The target is a DUF2110 family protein from the TACK group.

Target sequence: MDDKLTDQEVRIIVSKCVRKDAAVLDEISEREKVILYADSLDDLRNLLSSSGVKIISEHPLVKGIVVSGEREKILRLILNDIVKEFDLVRSVRGVEHGGGERSC

Starting nanobody, numbered sequentially along the chain: QVQLVEYGGGSVQAGGYLRLSCVASGSNIRYYNVGWYRQAPGKERELVASIFGSIITRYADSVKGRFTISRDNAKNTVYLQMNSLKPEDTAVYYCAAKDVTSTEFTYWGQGTQVTVSS

Predicted structure:
């Protein structure tokens, strides 16, 4: 059964994007990497452990984990209270490891 | 794996109130989206209320304004406050949970009976 995002859910997701831009909703895809930020890296790991998304890298100093996966799963993770902010991670000049141009 | 147990069911007169509790064990409830379902005899099970995260709540139209879902992560518990009860609220009430990325509720309690007499 299709679950469309409600207006409330859209507002929550946009509020967690660093740049507060609703266009981010269209840019989340399986081809894109997303960094998820939390207050507790341990909680974020536990949330992700059963989520079905791929963990690409962990960034402990900023309490972020870079993930990739189905758009619906990413959006549902962002809606959870453990995730405080997120940003899209874009490759910069051919190498994509632990960094990239942030588009949010 | 999270396990769920419902408490707080019982019999009450119309206009009364009850508070149901769903106590989770085996995992932290904050890793899950949680809902309350009910099933009356001869009827299909229906979603009554859900809470995703701490503030994303949804209610069936038949209970809006009367029922309130909430969660207390410190007690690993989700509540359903049921006010202004009507005989048509009579049902077995089930707590259900799902991983936040899942589309289906997969963890279910055993249910608790609520009976509202006129």
């Amino acid at each position: 059964m299709d679950d469309k995002l409600t207006d409330q859910e859209v507002r929550i997701i946009v509020s967690k994007c660093v740049r507060k831009d609703a266009a981010v909703l269209d840019e989340i895809s399986e081809r894109e990497k997303v960094i998820l930020y939390a207050d507790s890296l341990d909680d974020l790991r536990n949330l992700l452990s059963s989520s079905g998304v791929k963990i690409i890298s962990e960034h402990p100093l900023v309490k972020g984990i870079v993930v990739s996966g189905e758009r619906e799963k990413i959006l549902r993770l962002i809606l959870n209270d453990i995730v405080k902010e997120f940003d899209l991670v874009r490759s910069v000049r051919g190498v994509e490891h632990g960094g990239g141009e942030r588009s949010c | 794996q999270v396990q769920l147990v419902e408490y707080g069911g019982g019999s009450v007169q119309a206009g009364g109130y009850l508070r149901l509790s769903c106590v989770a064990s085996g995992s932290n409830i904050r890793y899950y989206n949680v809902g309350w379902y009910r099933q009356a005899p001869g009827k299909e099970r229906e979603l009554v209320a859900s809470i995703f995260g701490s503030i994303i709540t949804r209610y069936a139209d038949s209970v809006k304004g009367r029922f309130t879902i909430s969660r207390d992560n410190a007690k690993n518990t989700v509540y359903l406050q049921m006010n202004s009860l009507k005989p048509e609220d009579t049902a077995v009430y089930y707590c259900a949970a799902k991983d936040v990325t899942s589309t289906e509720f997969t963890y279910w309690g055993q249910g608790t009976q609520v009976t509202v007499s006129s």

Every structure and binding effect described here is computed, and none has been measured.

Our model suggests that the first candidate, S54K in CDR2, hinders recognition of the target. The binder's S54 hydrogen-bonds to the target's D81 through both backbone and side chain, whereas lysine only rests against it. A positive charge beside an aspartate looks attractive, but no salt bridge forms, and the starting design remains the baseline.

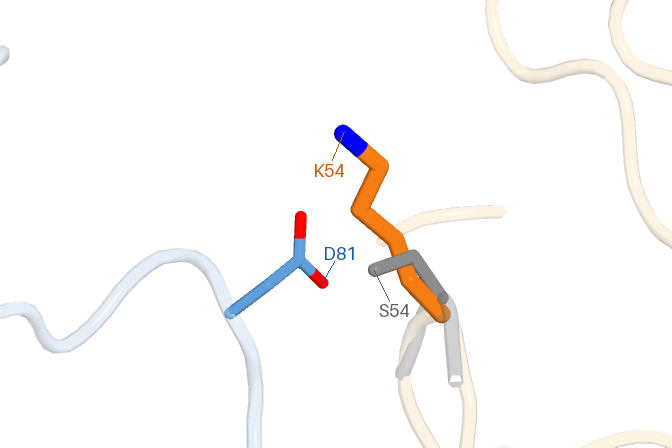
S54K beside the target's D81, with the old side chain gray, the new one orange and target residues blue. Dashes in these pictures mark polar contacts in a single prediction; only those that persist from model to model count as bonds in the text.

In the V100I variant, the predicted bond with the target is far weaker than in the baseline. V100, in CDR3, sits against the target's L47 and N80, and with isoleucine the model cannot place the binder reliably. The swap adds only one carbon, so I suspect there is very little spare room here.

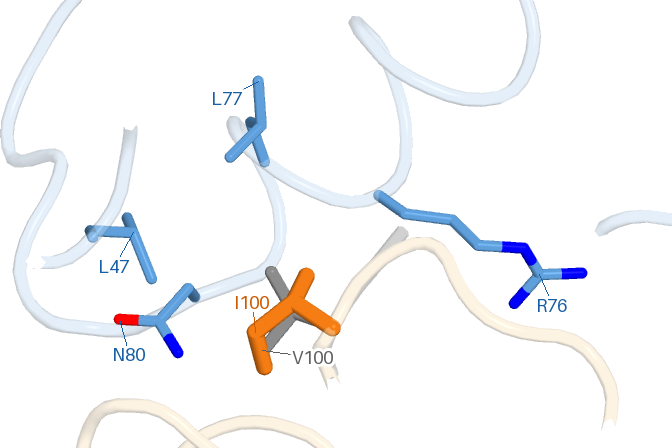
V100I with the target's L47, R76, L77 and N80.

What R58G and T103N do together, basically, is reduce predicted binding sharply. R58 in CDR2 makes a salt bridge to the target's E9, while T103 in CDR3 only grazes the target's R76. Glycine cannot supply that bridge, which makes it the natural suspect, but the pair yields no trustworthy complex and we cannot divide the blame.

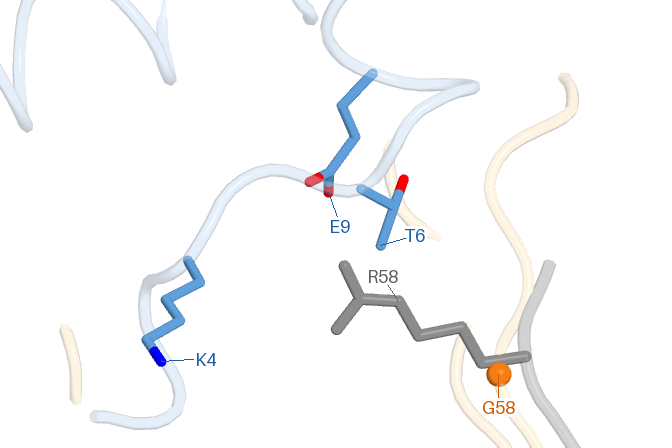
R58G with the target's K4, T6 and E9.

Y31L leaves the binder's modelled hold on the target much looser than the baseline's. This CDR1 tyrosine hydrogen-bonds to the target's D43 and N46 and leans on N46 and I82. Leucine offers a branched, nonpolar side chain to a partly polar patch, which may be a poor match, though there is no dependable structure to check.

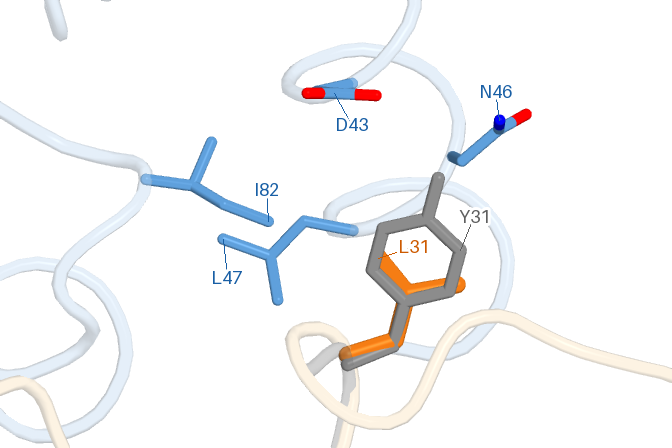
Y31L with the target's D43, N46, L47 and I82.

Introduced into the binder, T103W gives a predicted affinity that is severely compromised. Threonine hardly reaches the target's R76, so there is little contact to lose, yet the variant finds no convincing way to dock. The old contacts do not explain this; perhaps the rigid indole is hard to accommodate or disturbs CDR3.

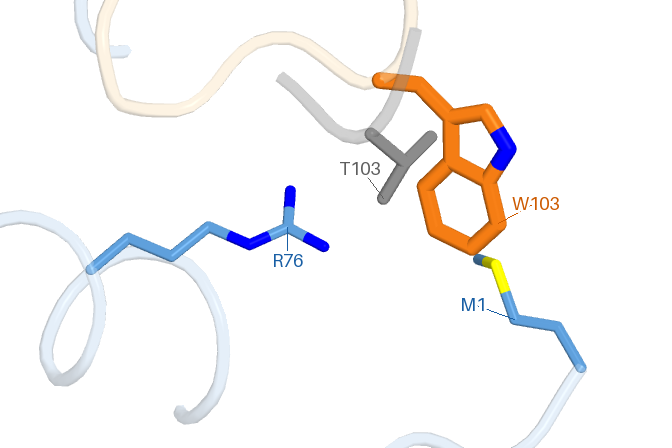
T103W with the target's M1 and R76.

The model suggests that S54Q has essentially no effect on recognition, so the baseline stands. Glutamine gives up serine's hydrogen bonds and merely brushes the target's D81. Those bonds therefore look replaceable, and their loss alone is unlikely to explain why lysine fares worse.

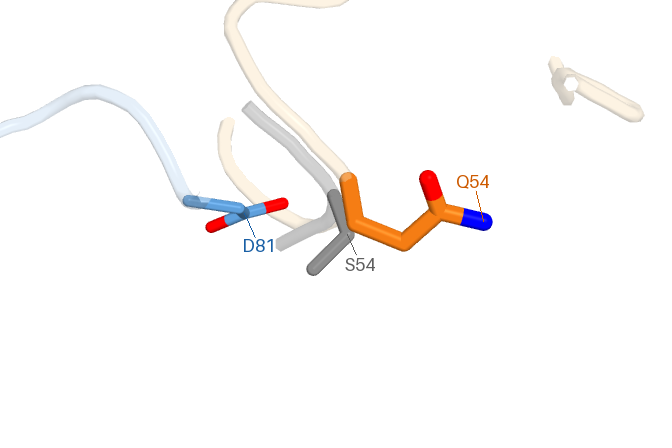
S54Q beside the target's D81.

With N33D in CDR1, the computed bond with the target is stronger than in the baseline. The asparagine has no consistent contact with the target, and the aspartate only just reaches the target's N80. That is too little to explain the gain, which might come from electrostatics or loop positioning. N33D joins the baseline.

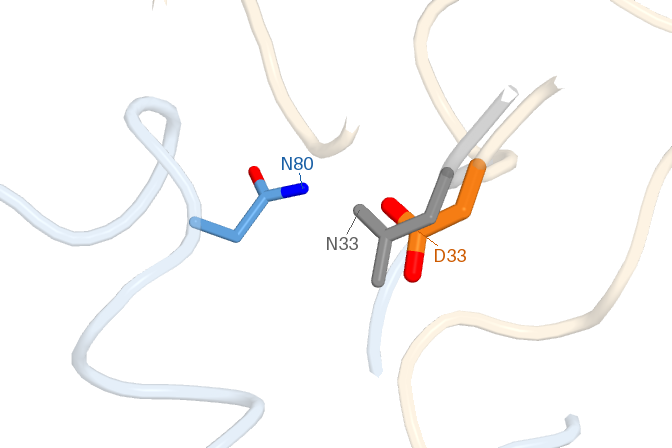
N33D near the target's N80.

What the next candidate, R30K with T103R, does is boost predicted binding. In CDR1, lysine keeps arginine's salt bridge to the target's D43 and its contact with I82. In CDR3, a position that had no lasting contact now forms a salt bridge to the target's E72, and the binder's Y31 also settles against the target's L47. The new charge pair is a plausible source of the gain, but neither swap is tested alone. Both are carried forward.

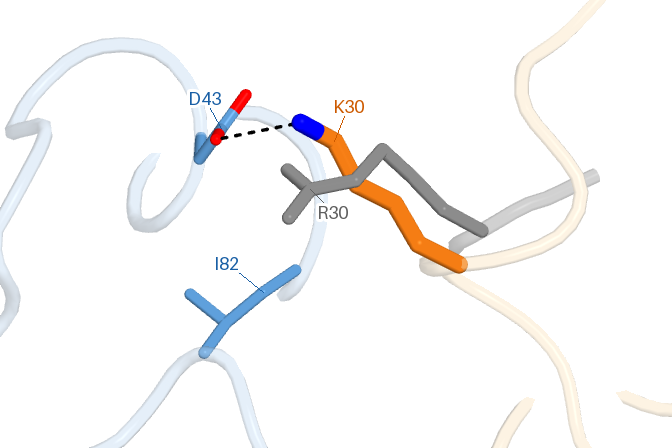
R30K with the target's D43 and I82.

V100L leaves the predicted hold far looser than the baseline's. Valine now nestles among the target's L47, L77 and N80. Leucine keeps L47 and N80 but loses L77, and over in CDR2 the backbone hydrogen bond from the binder's S54 to the target's D81 disappears. Taken with V100I, this suggests a snug site where a larger side chain shifts the whole binder.

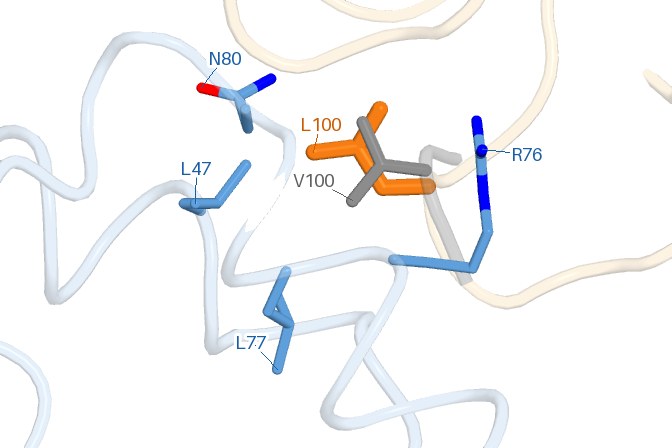
V100L with the target's L47, R76, L77 and N80.

Introduced into CDR2, G53N improves the computed affinity. Glycine scarcely meets the target's D81, while asparagine reaches out to hydrogen-bond with the backbone of the target's L79. The binder's I55 and I56 both gain contact with the target's Q8, although I56 lets go of L79. A neutral amide seems well suited to this exposed backbone, and G53N enters the baseline.

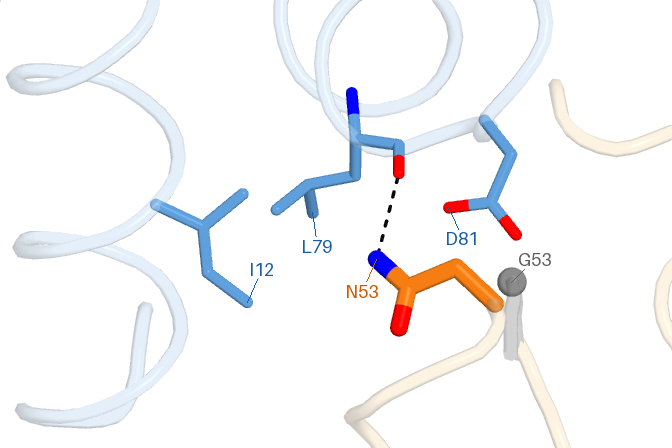
G53N with the target's I12, L79 and D81.

Our model suggests that N53D greatly hinders recognition. Aspartate has nearly the shape of asparagine, but it loses the bond to the target's L79 backbone and lies against the target's D81. The binder's S54 also loses its hydrogen bonds to D81, and its K30 comes off the target's I82. The likely cause is that a hydrogen-bond donor has become a negative charge right beside another carboxylate.

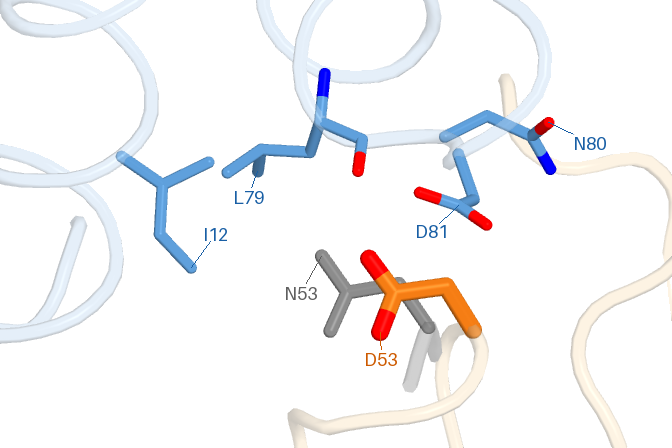
N53D with the target's I12, L79, N80 and D81.

In the I55V variant, the predicted bond is about as strong as in the baseline. This CDR2 isoleucine lies against the target's Q8 and I12. Valine keeps I12 and trades the Q8 packing for a hydrogen bond from its own backbone, while the binder's N53 picks up contact with the target's D81. Either branched side chain apparently serves, and I55 stays.

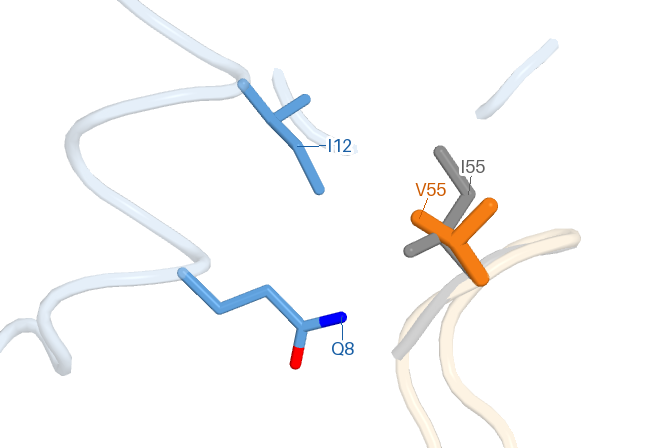
I55V with the target's Q8 and I12.

What K30Y and I56V do jointly is reduce predicted binding. Tyrosine still touches the target's I82, but lysine's salt bridge to D43 and the backbone hydrogen bond to N80 are gone. Valine, in CDR2, no longer holds the target's Q8, E9 and I12. Nearby, the binder's N53 exchanges its L79 hydrogen bond for other contacts along the target's L79 to D81, and the binder's S54 loses its bonds to D81. Either swap could account for the decline.

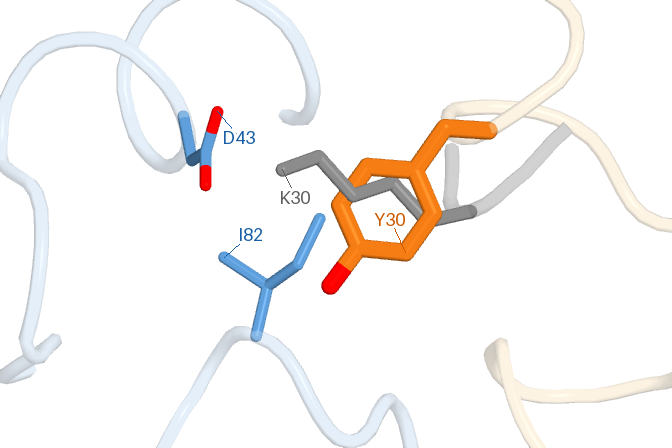
K30Y with the target's D43 and I82.

T101W leaves the modelled hold much looser than the baseline's. This CDR3 threonine hydrogen-bonds to the backbone of the target's S51 and fits against S51, K73 and L77. Tryptophan keeps that packing and adds S50, but the hydrogen bond goes, as does the one between the binder's D99 and the target's S50. Extra surface appears to be a poor substitute for a small, well-placed hydroxyl.

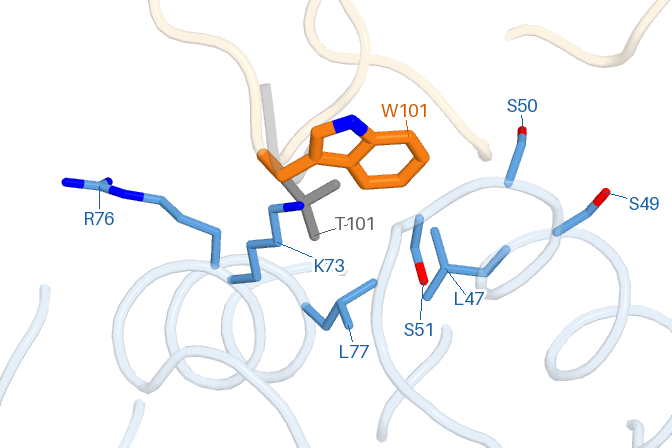
T101W with the target's L47, S50, S51, K73 and L77.

Introduced into the binder, Y31S gives a predicted affinity that is roughly conserved. Serine gives up tyrosine's hydrogen bonds to the target's D43 and N46 and only skims L47, N80 and I82. Meanwhile the binder's R71 gains a salt bridge to the target's D81, which may compensate. So the ring is not indispensable, and leucine's trouble, on an earlier baseline, may lie in its own shape or greasiness. The baseline keeps Y31.

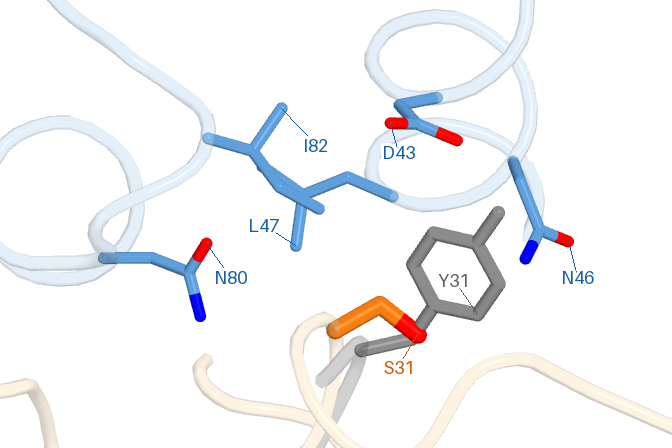
Y31S with the target's D43, N46, L47, N80 and I82.

The model suggests that N53R combined with S54Y badly hinders recognition. The original residues hydrogen-bond to the target's L79 backbone and to D81, respectively, and with both replaced no reliable complex emerges. Adjacent bulky side chains may crowd this turn of CDR2, but we cannot say which matters more.

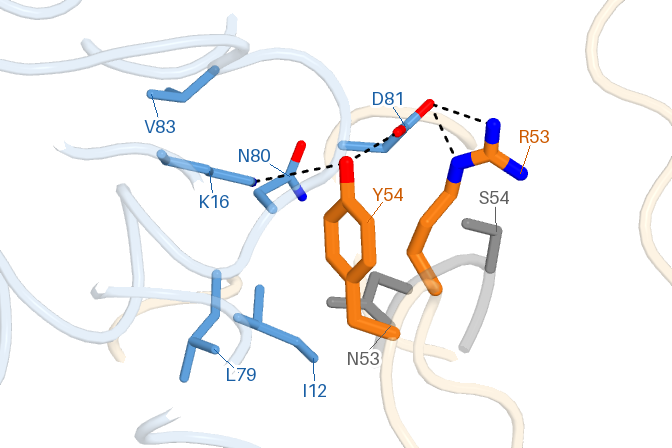
N53R and S54Y with the target's I12, K16, L79, N80 and D81.

In the candidate carrying S54T and R58N, the computed bond is weaker than in the baseline. Threonine preserves serine's hydrogen bonds to the target's D81 and adds some packing. Asparagine loses the salt bridge to the target's E9, though it also removes a positive charge from near the target's R76. The binder's I55 and I56 slip off the target's Q8, with I55 making a backbone hydrogen bond to it instead. I suspect the lost bridge, although the swaps are not separated.

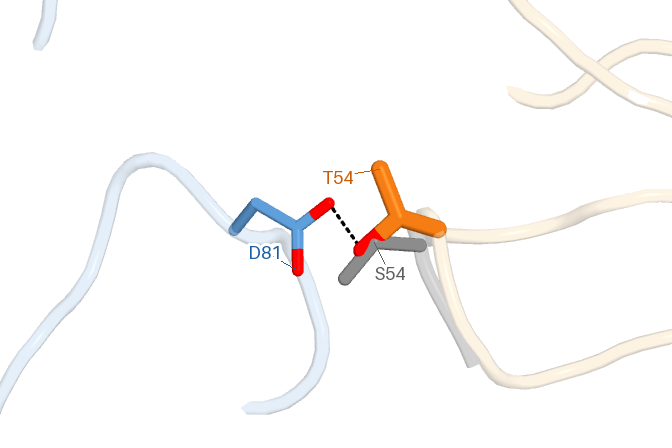
S54T beside the target's D81.

What S54R and K98I do together is cut predicted binding drastically. S54 hydrogen-bonds to the target's D81, while K98 in CDR3 has no regular contact with the target, and the model cannot settle on a bound arrangement for the variant. The result echoes S54K, another long cation at this position, but K98I could equally be upsetting the shape of CDR3.

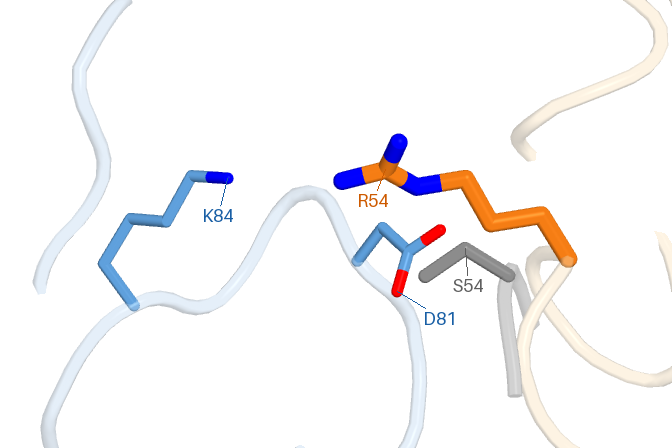
S54R, laid onto the earlier design's pose, with the target's D81 and K84.

I56S with R58S leaves the predicted hold far looser than the baseline's. Isoleucine covers the target's Q8, E9 and I12, arginine pairs with E9, and neither serine keeps a stable contact. Short polar side chains seem unable to reach this helix, so CDR2 gives up hydrophobic packing and a charge pair at once.

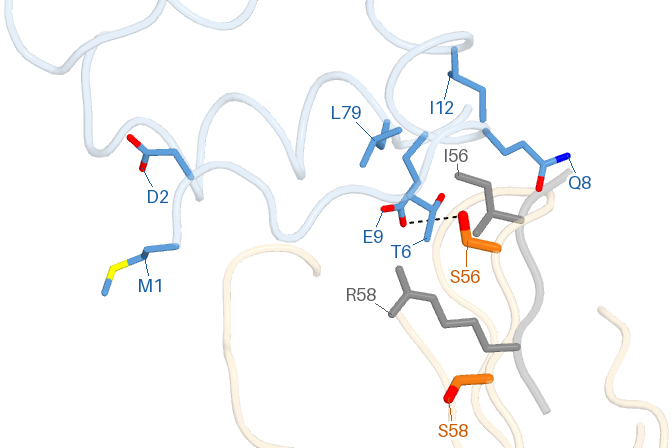
I56S and R58S with the target's T6, Q8, E9, I12 and L79.

The best design overall carries R30K, N33D, G53N and T103R. It is predicted to bind far better than the starting nanobody, and its interface is modelled with confidence.

Final sequence: QVQLVEYGGGSVQAGGYLRLSCVASGSNIKYYDVGWYRQAPGKERELVASIFNSIITRYADSVKGRFTISRDNAKNTVYLQMNSLKPEDTAVYYCAAKDVTSREFTYWGQGTQVTVSS

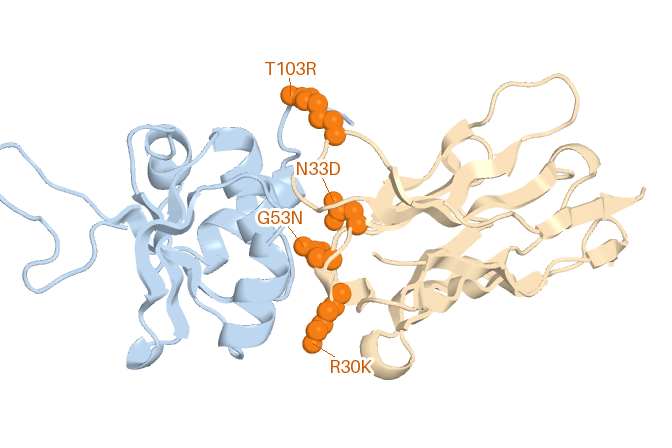
The final complex, with the target pale blue, the binder pale orange and the side chains that differ from the start as orange spheres.

What the predictions favor against this target is a closely fitting CDR3 supported by well-placed charges. The binder's position 100 wants valine against the target's L47, L77 and N80, and position 101 wants a small hydroxyl for the target's S51 backbone, with the binder's D99 bonding to the target's S50 alongside. The favored design places the binder's K30, R58 and R103 opposite the target's D43, E9 and E72, respectively, although each is tested only in paired swaps. Aspartate is preferred to asparagine at binder position 33, for reasons the contacts leave open.

In CDR2, the predictions favor a neutral hydrogen-bond donor at 53 for the target's L79 backbone, and serine or glutamine at 54 beside the target's D81. Branched hydrophobic residues suit the target's helix around Q8 and I12: isoleucine or valine at binder position 55, and probably the full isoleucine at 56. In CDR1, position 31 accepts tyrosine or serine.

The binder changes to avoid are larger side chains at 100, tryptophan at 101 or 103, leucine at 31, a negative charge at 53 and long positive side chains at 54. Shortening 56 or removing the charge at 58 also looks risky, since every candidate that does either is predicted to bind less well.